The target is the molybdopterin synthase sulfur carrier subunit from Pseudomonadota: MIQLRYFASLREQLGRDTEAIEPSAGATVAELRAFLCARGEPWAAALAPEQRILAAVNQEMARPDSGVADGDEVAFFPPVTGG

The starting binder is a 123-residue nanobody: EVQLVESGGGLVQAGGSLRLSCAASGFTVRTNIMGWYRQAPGKQRVVVASILSESIIDYSNSVKGRFTISRDNAKNTVYLQMNSLKPEDTAVYYCAKHEVSAGPSEFDMEIYWGQGTQVTVSS

Backbone model:
Amino acid sequence: MIQLRYFASLREQLGRDTEAIEPSAGATVAELRAFLCARGEPWAAALAPEQRILAAVNQEMARPDSGVADGDEVAFFPPVTGG
Amino acid sequence: EVQLVESGGGLVQAGGSLRLSCAASGFTVRTNIMGWYRQAPGKQRVVVASILSESIIDYSNSVKGRFTISRDNAKNTVYLQMNSLKPEDTAVYYCAKHEVSAGPSEFDMEIYWGQGTQVTVSS
């Protein structure tokens, strides 16, 4: 399983902070984000390409083209501004 | 050139079944996020089912348990089996390809649509 984590305003928009999905061979952060968008609302708006959303894989910052494997934790979150 | 051609729509009585087909060309369905959307008169086009792989499939709550998305990779075709049809399922149904573009810092997604096929469920 891949463990998904949602933080900050993204967690609030989606109404949850975690979920698990089956792995897909050759999956990337971008493909995972796109599949979440394809669920419809609220995912489609929250994770739309127009939104600035960052990702981390296993607690390290990741790029849209970064690979994701079985057992990975993938976090999505908006950019942080000083508070 | 990406092309998506839907077929299998028609008029059916409530409780009936239809199987929609989406013949794809210009890309391989196996390696793409495919979906079925529908648009009822005066409503927004909304997703009813999406497939990334045989084990990664989502359905809208309104069709879960009644509709099944599947694909035949050898024929490069995506299907929507629609059972227990209701009048509220009446809509134009569209096959969709979700094209994902990603680079070191870029994420983009574009949806390519077919022409649509009308499904009408009479009471």
């Amino acid at each position: 399983m891949i463990q998904l984590r949602y933080f900050a305003s993204l967690r609030e928009q989606l109404g949850r902070d975690t979920e698990a999905i089956e792995p897909s061979a050759g999956a990337t952060v971008a493909e995972l984000r796109a599949f979440l968008c394809a669920r419809g609302e609220p995912w489609a708006a929250a994770l739309a390409p127009e939104q600035r959303i960052l990702a981390a894989v296993n607690q390290e910052m990741a790029r849209p083209d970064s690979g994701v494997a079985d057992g990975d934790e993938v976090a999505f979150f908006p950019p942080v501004t000083g508070g | 050139e990406v092309q998506l051609v839907e077929s299998g729509g028609g008029l059916v009585q409530a409780g009936g079944s239809l199987r929609l087909s989406c013949a794809a060309s210009g890309f391989t369905v196996r390696t793409n996020i495919m979906g079925w959307y529908r648009q009822a008169p005066g409503k927004q086009r909304v997703v009813v089912a999406s497939i990334l792989s045989e084990s990664i499939i989502d359905y809208s709550n309104s069709v879960k348990g009644r509709f099944t998305i599947s694909r035949d990779n050898a024929k490069n075709t995506v299907y929507l089996q629609m059972n227990s049809l209701k009048p509220e399922d009446t809509a134009v149904y569209y096959c969709a390809k979700h094209e994902v573009s990603a680079g070191p810092s870029e994420f983009d997604m574009e949806i390519y649509w077919g022409q649509g096929t009308q499904v009408t469920v009479s009471s």

Residues are numbered sequentially along each chain, not by an antibody scheme. The site centers on the target helix from A30 to R39, where the small side chains of A30, A34 and A38 leave room for a close approach beside the aromatic F35. Target residues I21 to S24 form one flank, and loops carrying P49 and P64 form the other. The nanobody's CDR1 touches the helix, CDR2 spans the target from E22 to R39, and CDR3 covers the alanines and reaches those two prolines.

Every structure and binding effect described here comes from computation, not measurement.

## Design 1: I33F and I56P

Pairing I33F in CDR1 with I56P in CDR2 gives a far poorer predicted binder than the start. Originally, binder I33 rests on target A34 and F35, and I56 lies against target E22 and F35. The variant cannot be placed reliably, so its contacts are unknown. Phenylalanine may crowd the helix, or proline may distort CDR2. The start remains the running best.

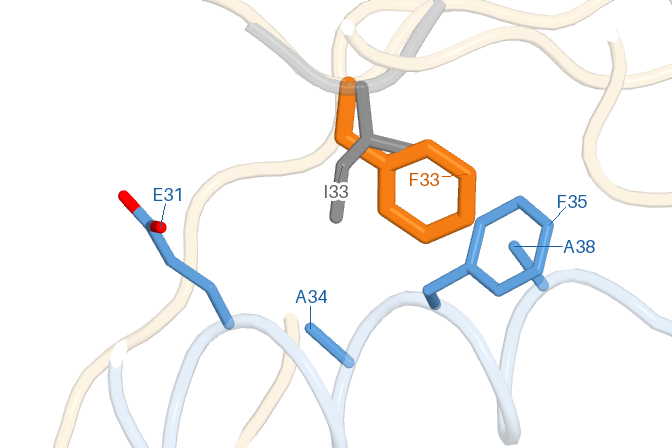
I33F overlaid on the earlier pose near target A34, F35 and A38, with the old side chain gray, the new one orange and target residues blue. Dashes in these pictures mark polar contacts in a single prediction; a bond that most other predictions lack is treated as absent in the text.

## Design 2: I56L

I56L alone makes a better predicted binder and becomes the running best. This CDR2 side chain keeps its contact with target F35 and trades E22 for I21. Leucine is the same size as isoleucine but branches farther from the backbone, which probably helps it settle against two hydrophobic partners.

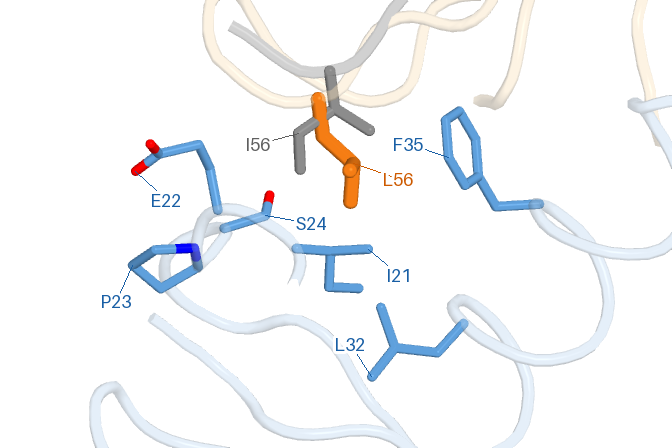
I56L beside target I21, E22 and F35.

## Design 3: S55R and D58Y

With S55R and D58Y in CDR2, the nanobody is a better predicted binder, and both edits carry forward. Where S55 simply touched target E22, R55 adds a salt bridge. Y58 gives up the aspartate's salt bridge to target R39 and its contact with F35, but still lies against R39, a common arrangement for an aromatic ring and an arginine. Binder S50 also gains a hydrogen bond to the backbone of target A38. This comparison cannot divide the credit between the edits.

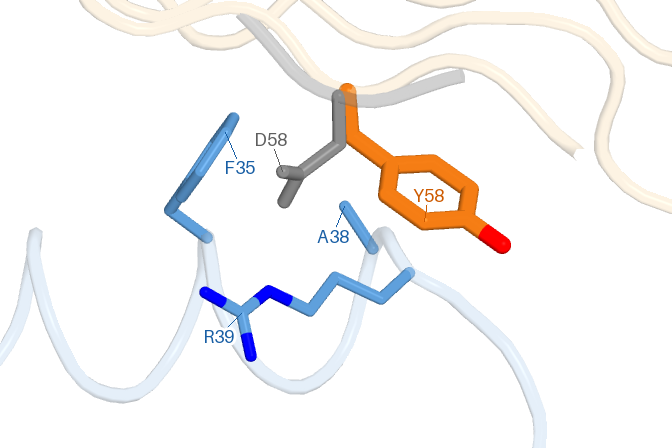
D58Y with target F35, A38 and R39.

## Design 4: S50M and G103M

A much poorer predicted binder results from S50M in CDR2 and G103M in CDR3. In the running best, S50 sits hydrogen-bonded against target A38, while G103 only grazes target P64 and D65. No dependable pose emerges for the variant. Methionine could be too long for the space by the helix, or CDR3 could need the flexibility of glycine.

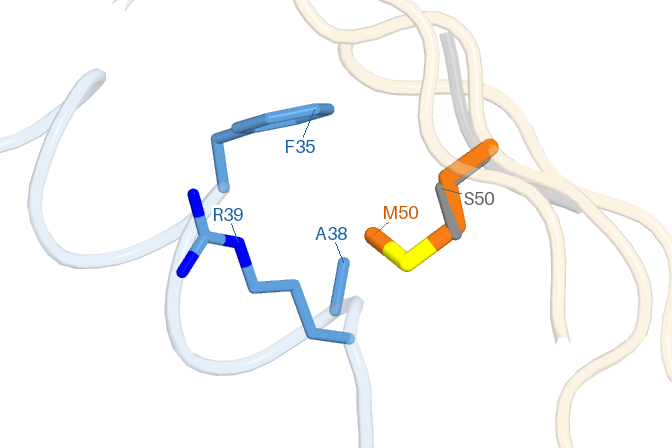
S50M overlaid on the earlier pose near target F35, A38 and R39.

## Design 5: L56S and M109Y

Combining L56S in CDR2 with M109Y in CDR3 yields a poorer predicted binder. S56 still touches target F35 and hydrogen-bonds to the E22 backbone, but loses I21. Y109 keeps the methionine's contacts with target C37 and P49 and loses A34. Binder L52, R55 and D108 pick up interactions too, yet the gains apparently fail to repay the lost hydrophobic packing.

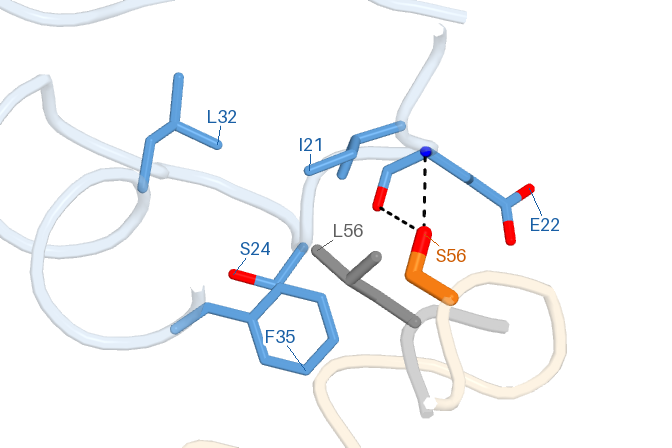
L56S beside target I21, E22 and F35.

## Design 6: S53N and L56Y

The CDR2 edits S53N and L56Y produce a far poorer predicted binder. S53 hardly reached the target, whereas N53 hydrogen-bonds to its S24. Y56 keeps target I21 and F35, spreads across E22 to S24, and bonds to the backbone there. Meanwhile, binder R55 loses its packing against target E22, and M109 leaves target P49. The larger residues may win their new contacts by shifting the rest of the interface.

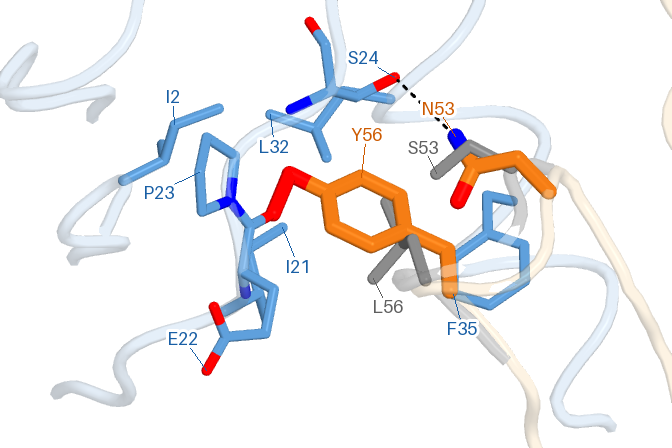
L56Y and S53N with target I21 to S24 and F35.

## Design 7: I33D and F107Y

I33D in CDR1 and F107Y in CDR3 make this a much poorer predicted binder. Before the edits, binder I33 covers target A34 and F35, and F107 nestles among target A30, R33, A34, P49 and P64. Afterward, the placement is too uncertain to read. Burying an aspartate against a nonpolar surface is a likely cost, though the tyrosine hydroxyl may also fit badly.

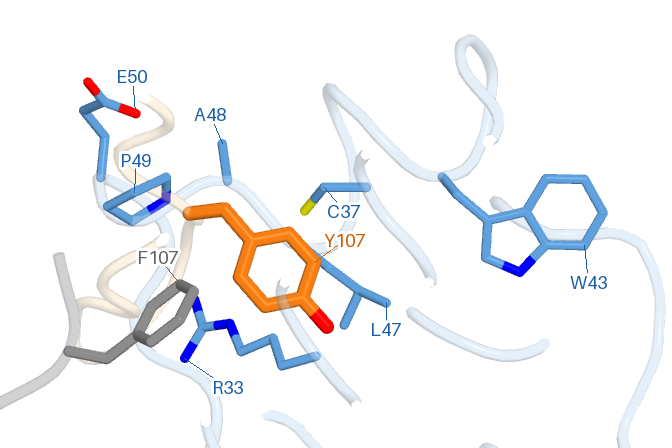
F107Y overlaid on the earlier pose near target R33, C37, L47 and P49.

## Design 8: L56I and Y58D

Restoring two starting CDR2 residues through L56I and Y58D leaves a far poorer predicted binder than the running best. I56 switches from target I21 back to E22, D58 regains target F35 and the R39 salt bridge, and binder M109 loses target P49. R55 is still present, so it cannot sustain the advantage alone. The leucine and tyrosine together appear to be worth more than the recovered charge pair.

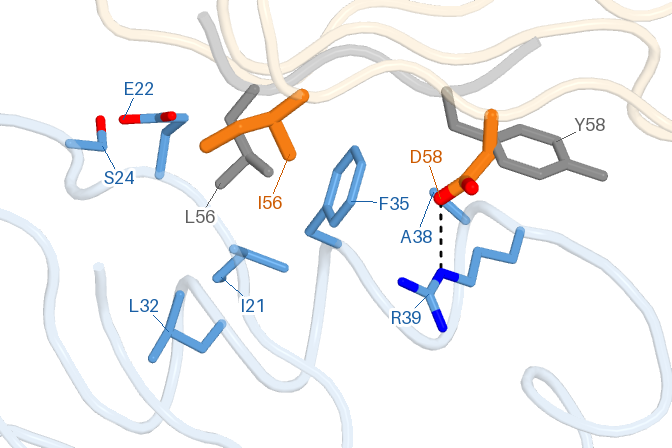
L56I and Y58D with target I21, E22, F35 and R39.

## Design 9: S50G and I51T

The nanobody carrying S50G and I51T, both in CDR2, is a much poorer predicted binder. It has no trustworthy pose, but glycine necessarily removes the hydroxyl that S50 offers to the backbone of target A38. I51 only brushes target F35, so any harm from threonine may come from weaker support within the nanobody's own fold.

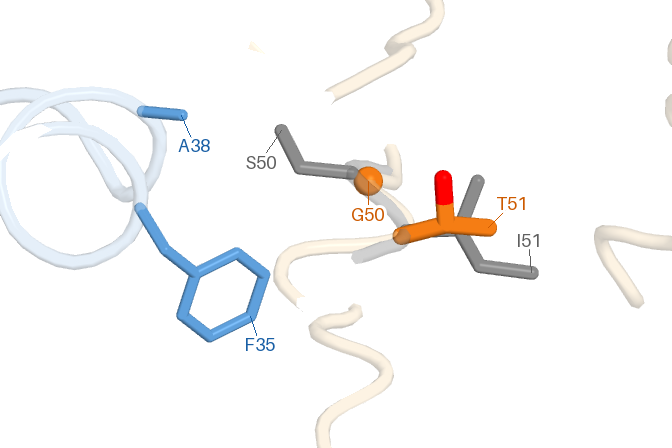
S50G and I51T overlaid on the earlier pose near target F35 and A38.

## Design 10: R55G

On its own, R55G in CDR2 gives a far poorer predicted binder. The salt bridge to target E22 disappears, leaving almost no contact, and binder S50 loses its hydrogen bond to target A38. This single edit shows that the arginine matters to the prediction. Its charge is the likeliest reason, although glycine may also loosen the loop.

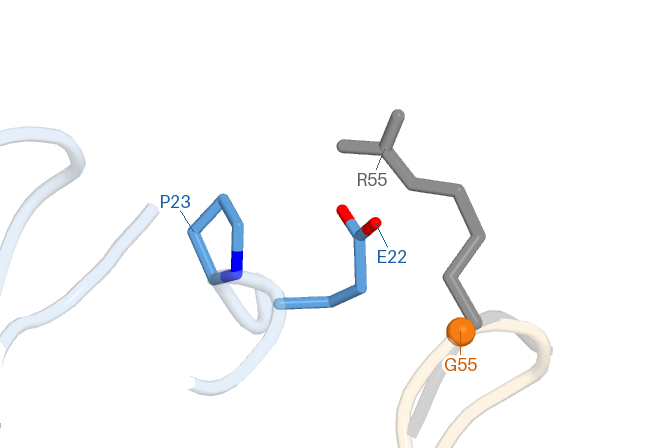
R55G beside target E22 and P23.

## Design 11: S53L and L56M

Putting S53L and L56M into CDR2 results in a much poorer predicted binder. L53 reaches target S24 and A27, where serine made little contact. M56 keeps target F35 but exchanges I21 for P23, S24 and L32. Binder L52 and R55 gain contacts nearby, while S50 comes away from target A38 and F107 from target P64. As in design 6, extra bulk on this flank seems to unsettle the fit elsewhere.

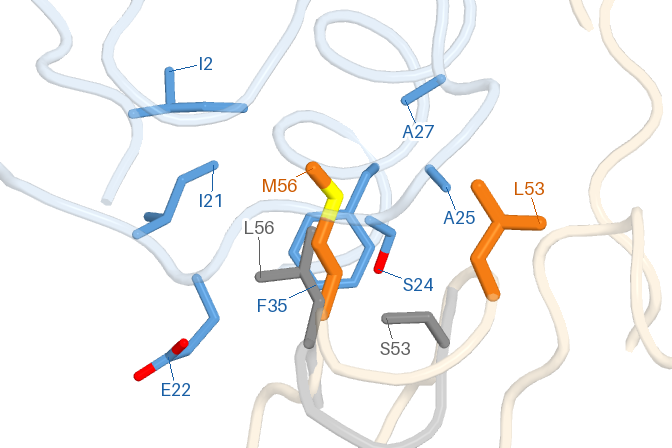
L56M and S53L with target I21, S24, A27 and F35.

## Design 12: L52Y

The single CDR2 edit L52Y makes a far poorer predicted binder. In the running best, L52 fits against target S24 and F35. With tyrosine there, no convincing arrangement of the complex is found, suggesting that the space suits a compact aliphatic side chain better than a long, rigid ring.

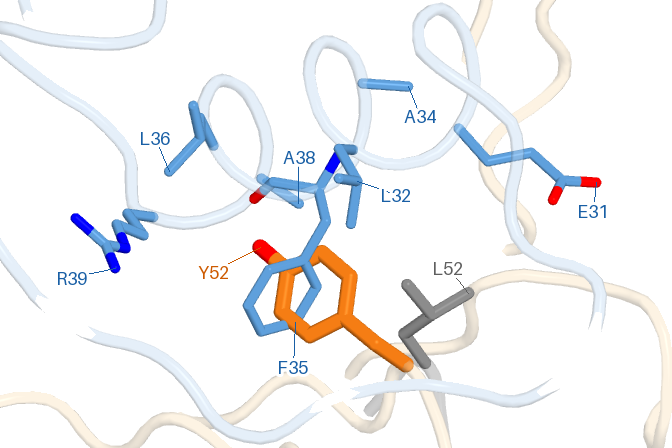
L52Y overlaid on the earlier pose near target E31, L32, A34 and F35.

## Design 13: L56N and M109Y

L56N in CDR2, together with M109Y in CDR3, gives a poorer predicted binder. N56 touches target E22 and F35 and hydrogen-bonds to S24 and the E22 backbone, but lets go of I21. Y109 again loses target A34. The pattern echoes design 5, but because both contain M109Y, neither pins the loss on a polar residue at binder position 56.

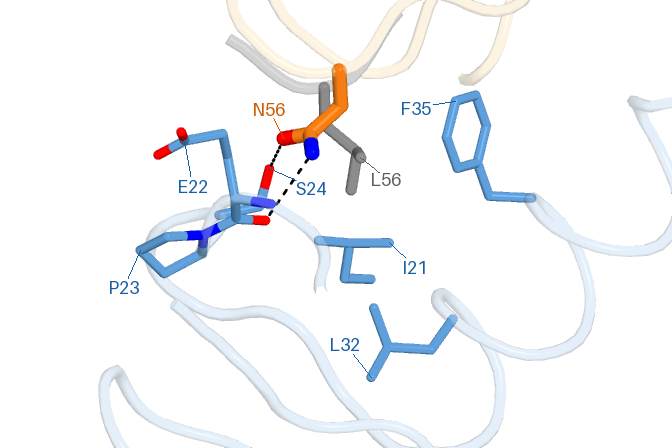
L56N beside target I21, E22, S24 and F35.

## Design 14: S50I and F107Y

With S50I in CDR2 and F107Y in CDR3, the design is a much poorer predicted binder. Its new contacts cannot be assigned with confidence. Isoleucine adds bulk and cannot reproduce the serine's hydrogen bond to target A38, while tyrosine brings a hydroxyl into the phenylalanine's niche by target R33 and P49. Either could be responsible.

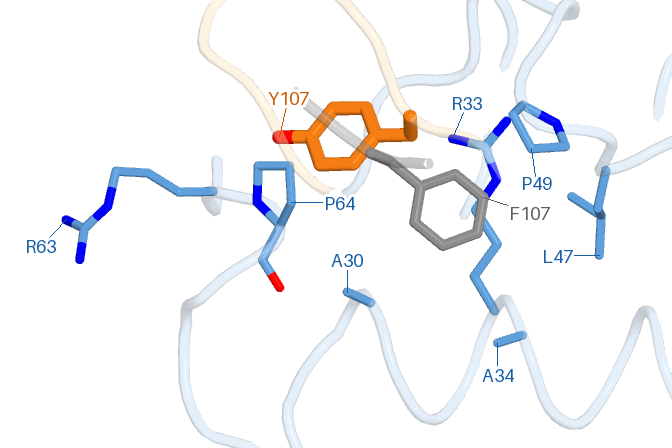
F107Y overlaid on the earlier pose near target A30, R33, P49 and P64.

## Design 15: V100F and F107W

Enlarging two CDR3 residues with V100F and F107W produces a far poorer predicted binder. F100 keeps the valine's contacts with target A30 and A34 and adds E31. W107 retains most of the phenylalanine's partners but loses target P64, and binder M109 slips off target P49. Crowding is plausible, though these modest changes do not fully explain so large a drop.

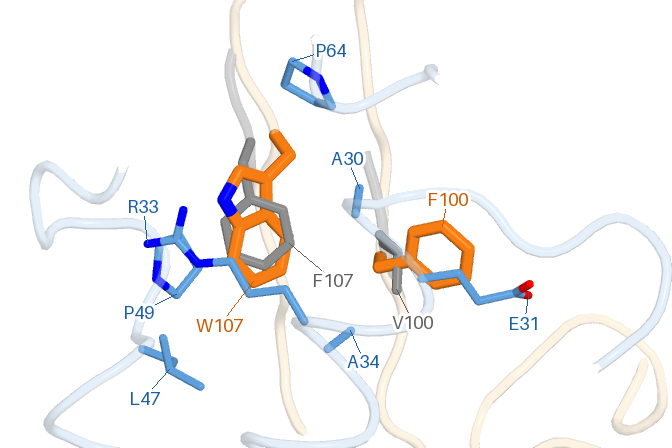
F107W and V100F with target A30, E31, A34, P49 and P64.

## Design 16: S53G and H98F

S53G in CDR2 and H98F in CDR3 make a better predicted binder, which becomes the running best. G53, like the serine, scarcely meets the target. F98 rests on target A38 as histidine did, and its less polar ring may suit that methyl group better. Binder S50 leaves target A38, and the binder's framework residue Y37 takes over the hydrogen bond to that backbone. At target S24, binder L52 gains a hydrogen bond through its own backbone and L56 adds packing, perhaps because glycine lets CDR2 relax. Neither edit is tested alone.

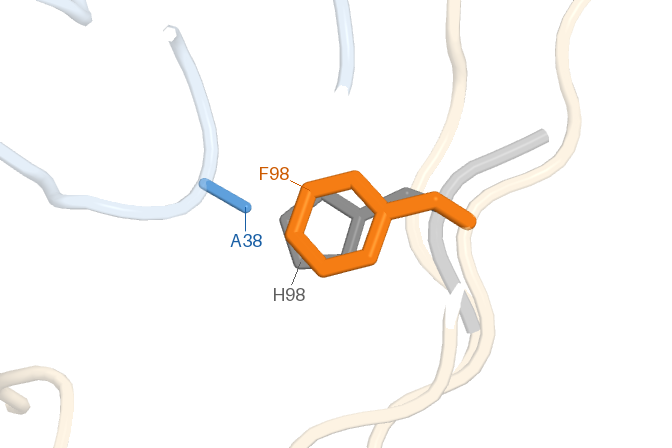
H98F beside target A38.

## What this target wants

Design 16 is the best overall and a far better predicted binder than the start. It carries S53G, S55R, I56L, D58Y and H98F: EVQLVESGGGLVQAGGSLRLSCAASGFTVRTNIMGWYRQAPGKQRVVVASILGERLIYYSNSVKGRFTISRDNAKNTVYLQMNSLKPEDTAVYYCAKFEVSAGPSEFDMEIYWGQGTQVTVSS

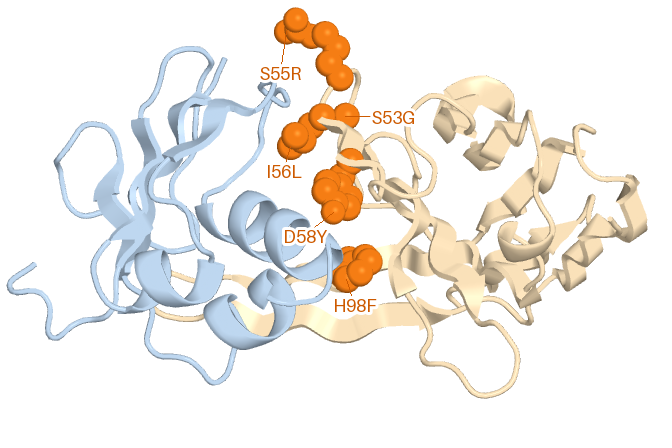
The final complex, with the target pale blue, the binder pale orange and side chains that differ from the start shown as orange spheres.

The predictions favor a close, largely hydrophobic cover over the target helix. Binder I33, L52, L56 and Y58 surround target F35, and F98 covers target A38. Binder V100, F107 and M109 gather around target A34, with the last two extending to P49. Polar interactions complete the fit: binder R55 pairs with target E22, while binder Y37, L52 and G103 hydrogen-bond to target A38, S24 and D65, respectively.

Single edits give the clearest predicted preferences in the binder: leucine over isoleucine at 56, where it reaches target I21, arginine over glycine at 55, and leucine over tyrosine at 52. Paired edits more tentatively favor aromatic rings at 58 and 98, a small residue at 53, and keeping S50, I33, V100, F107 and M109.

The predictions generally disfavor extra bulk at binder positions 50, 52, 53, 56, 100 and 107, and polar replacements within the hydrophobic cover. Several poorer designs gain hydrogen bonds or packing, so a new contact is best judged alongside whatever it displaces.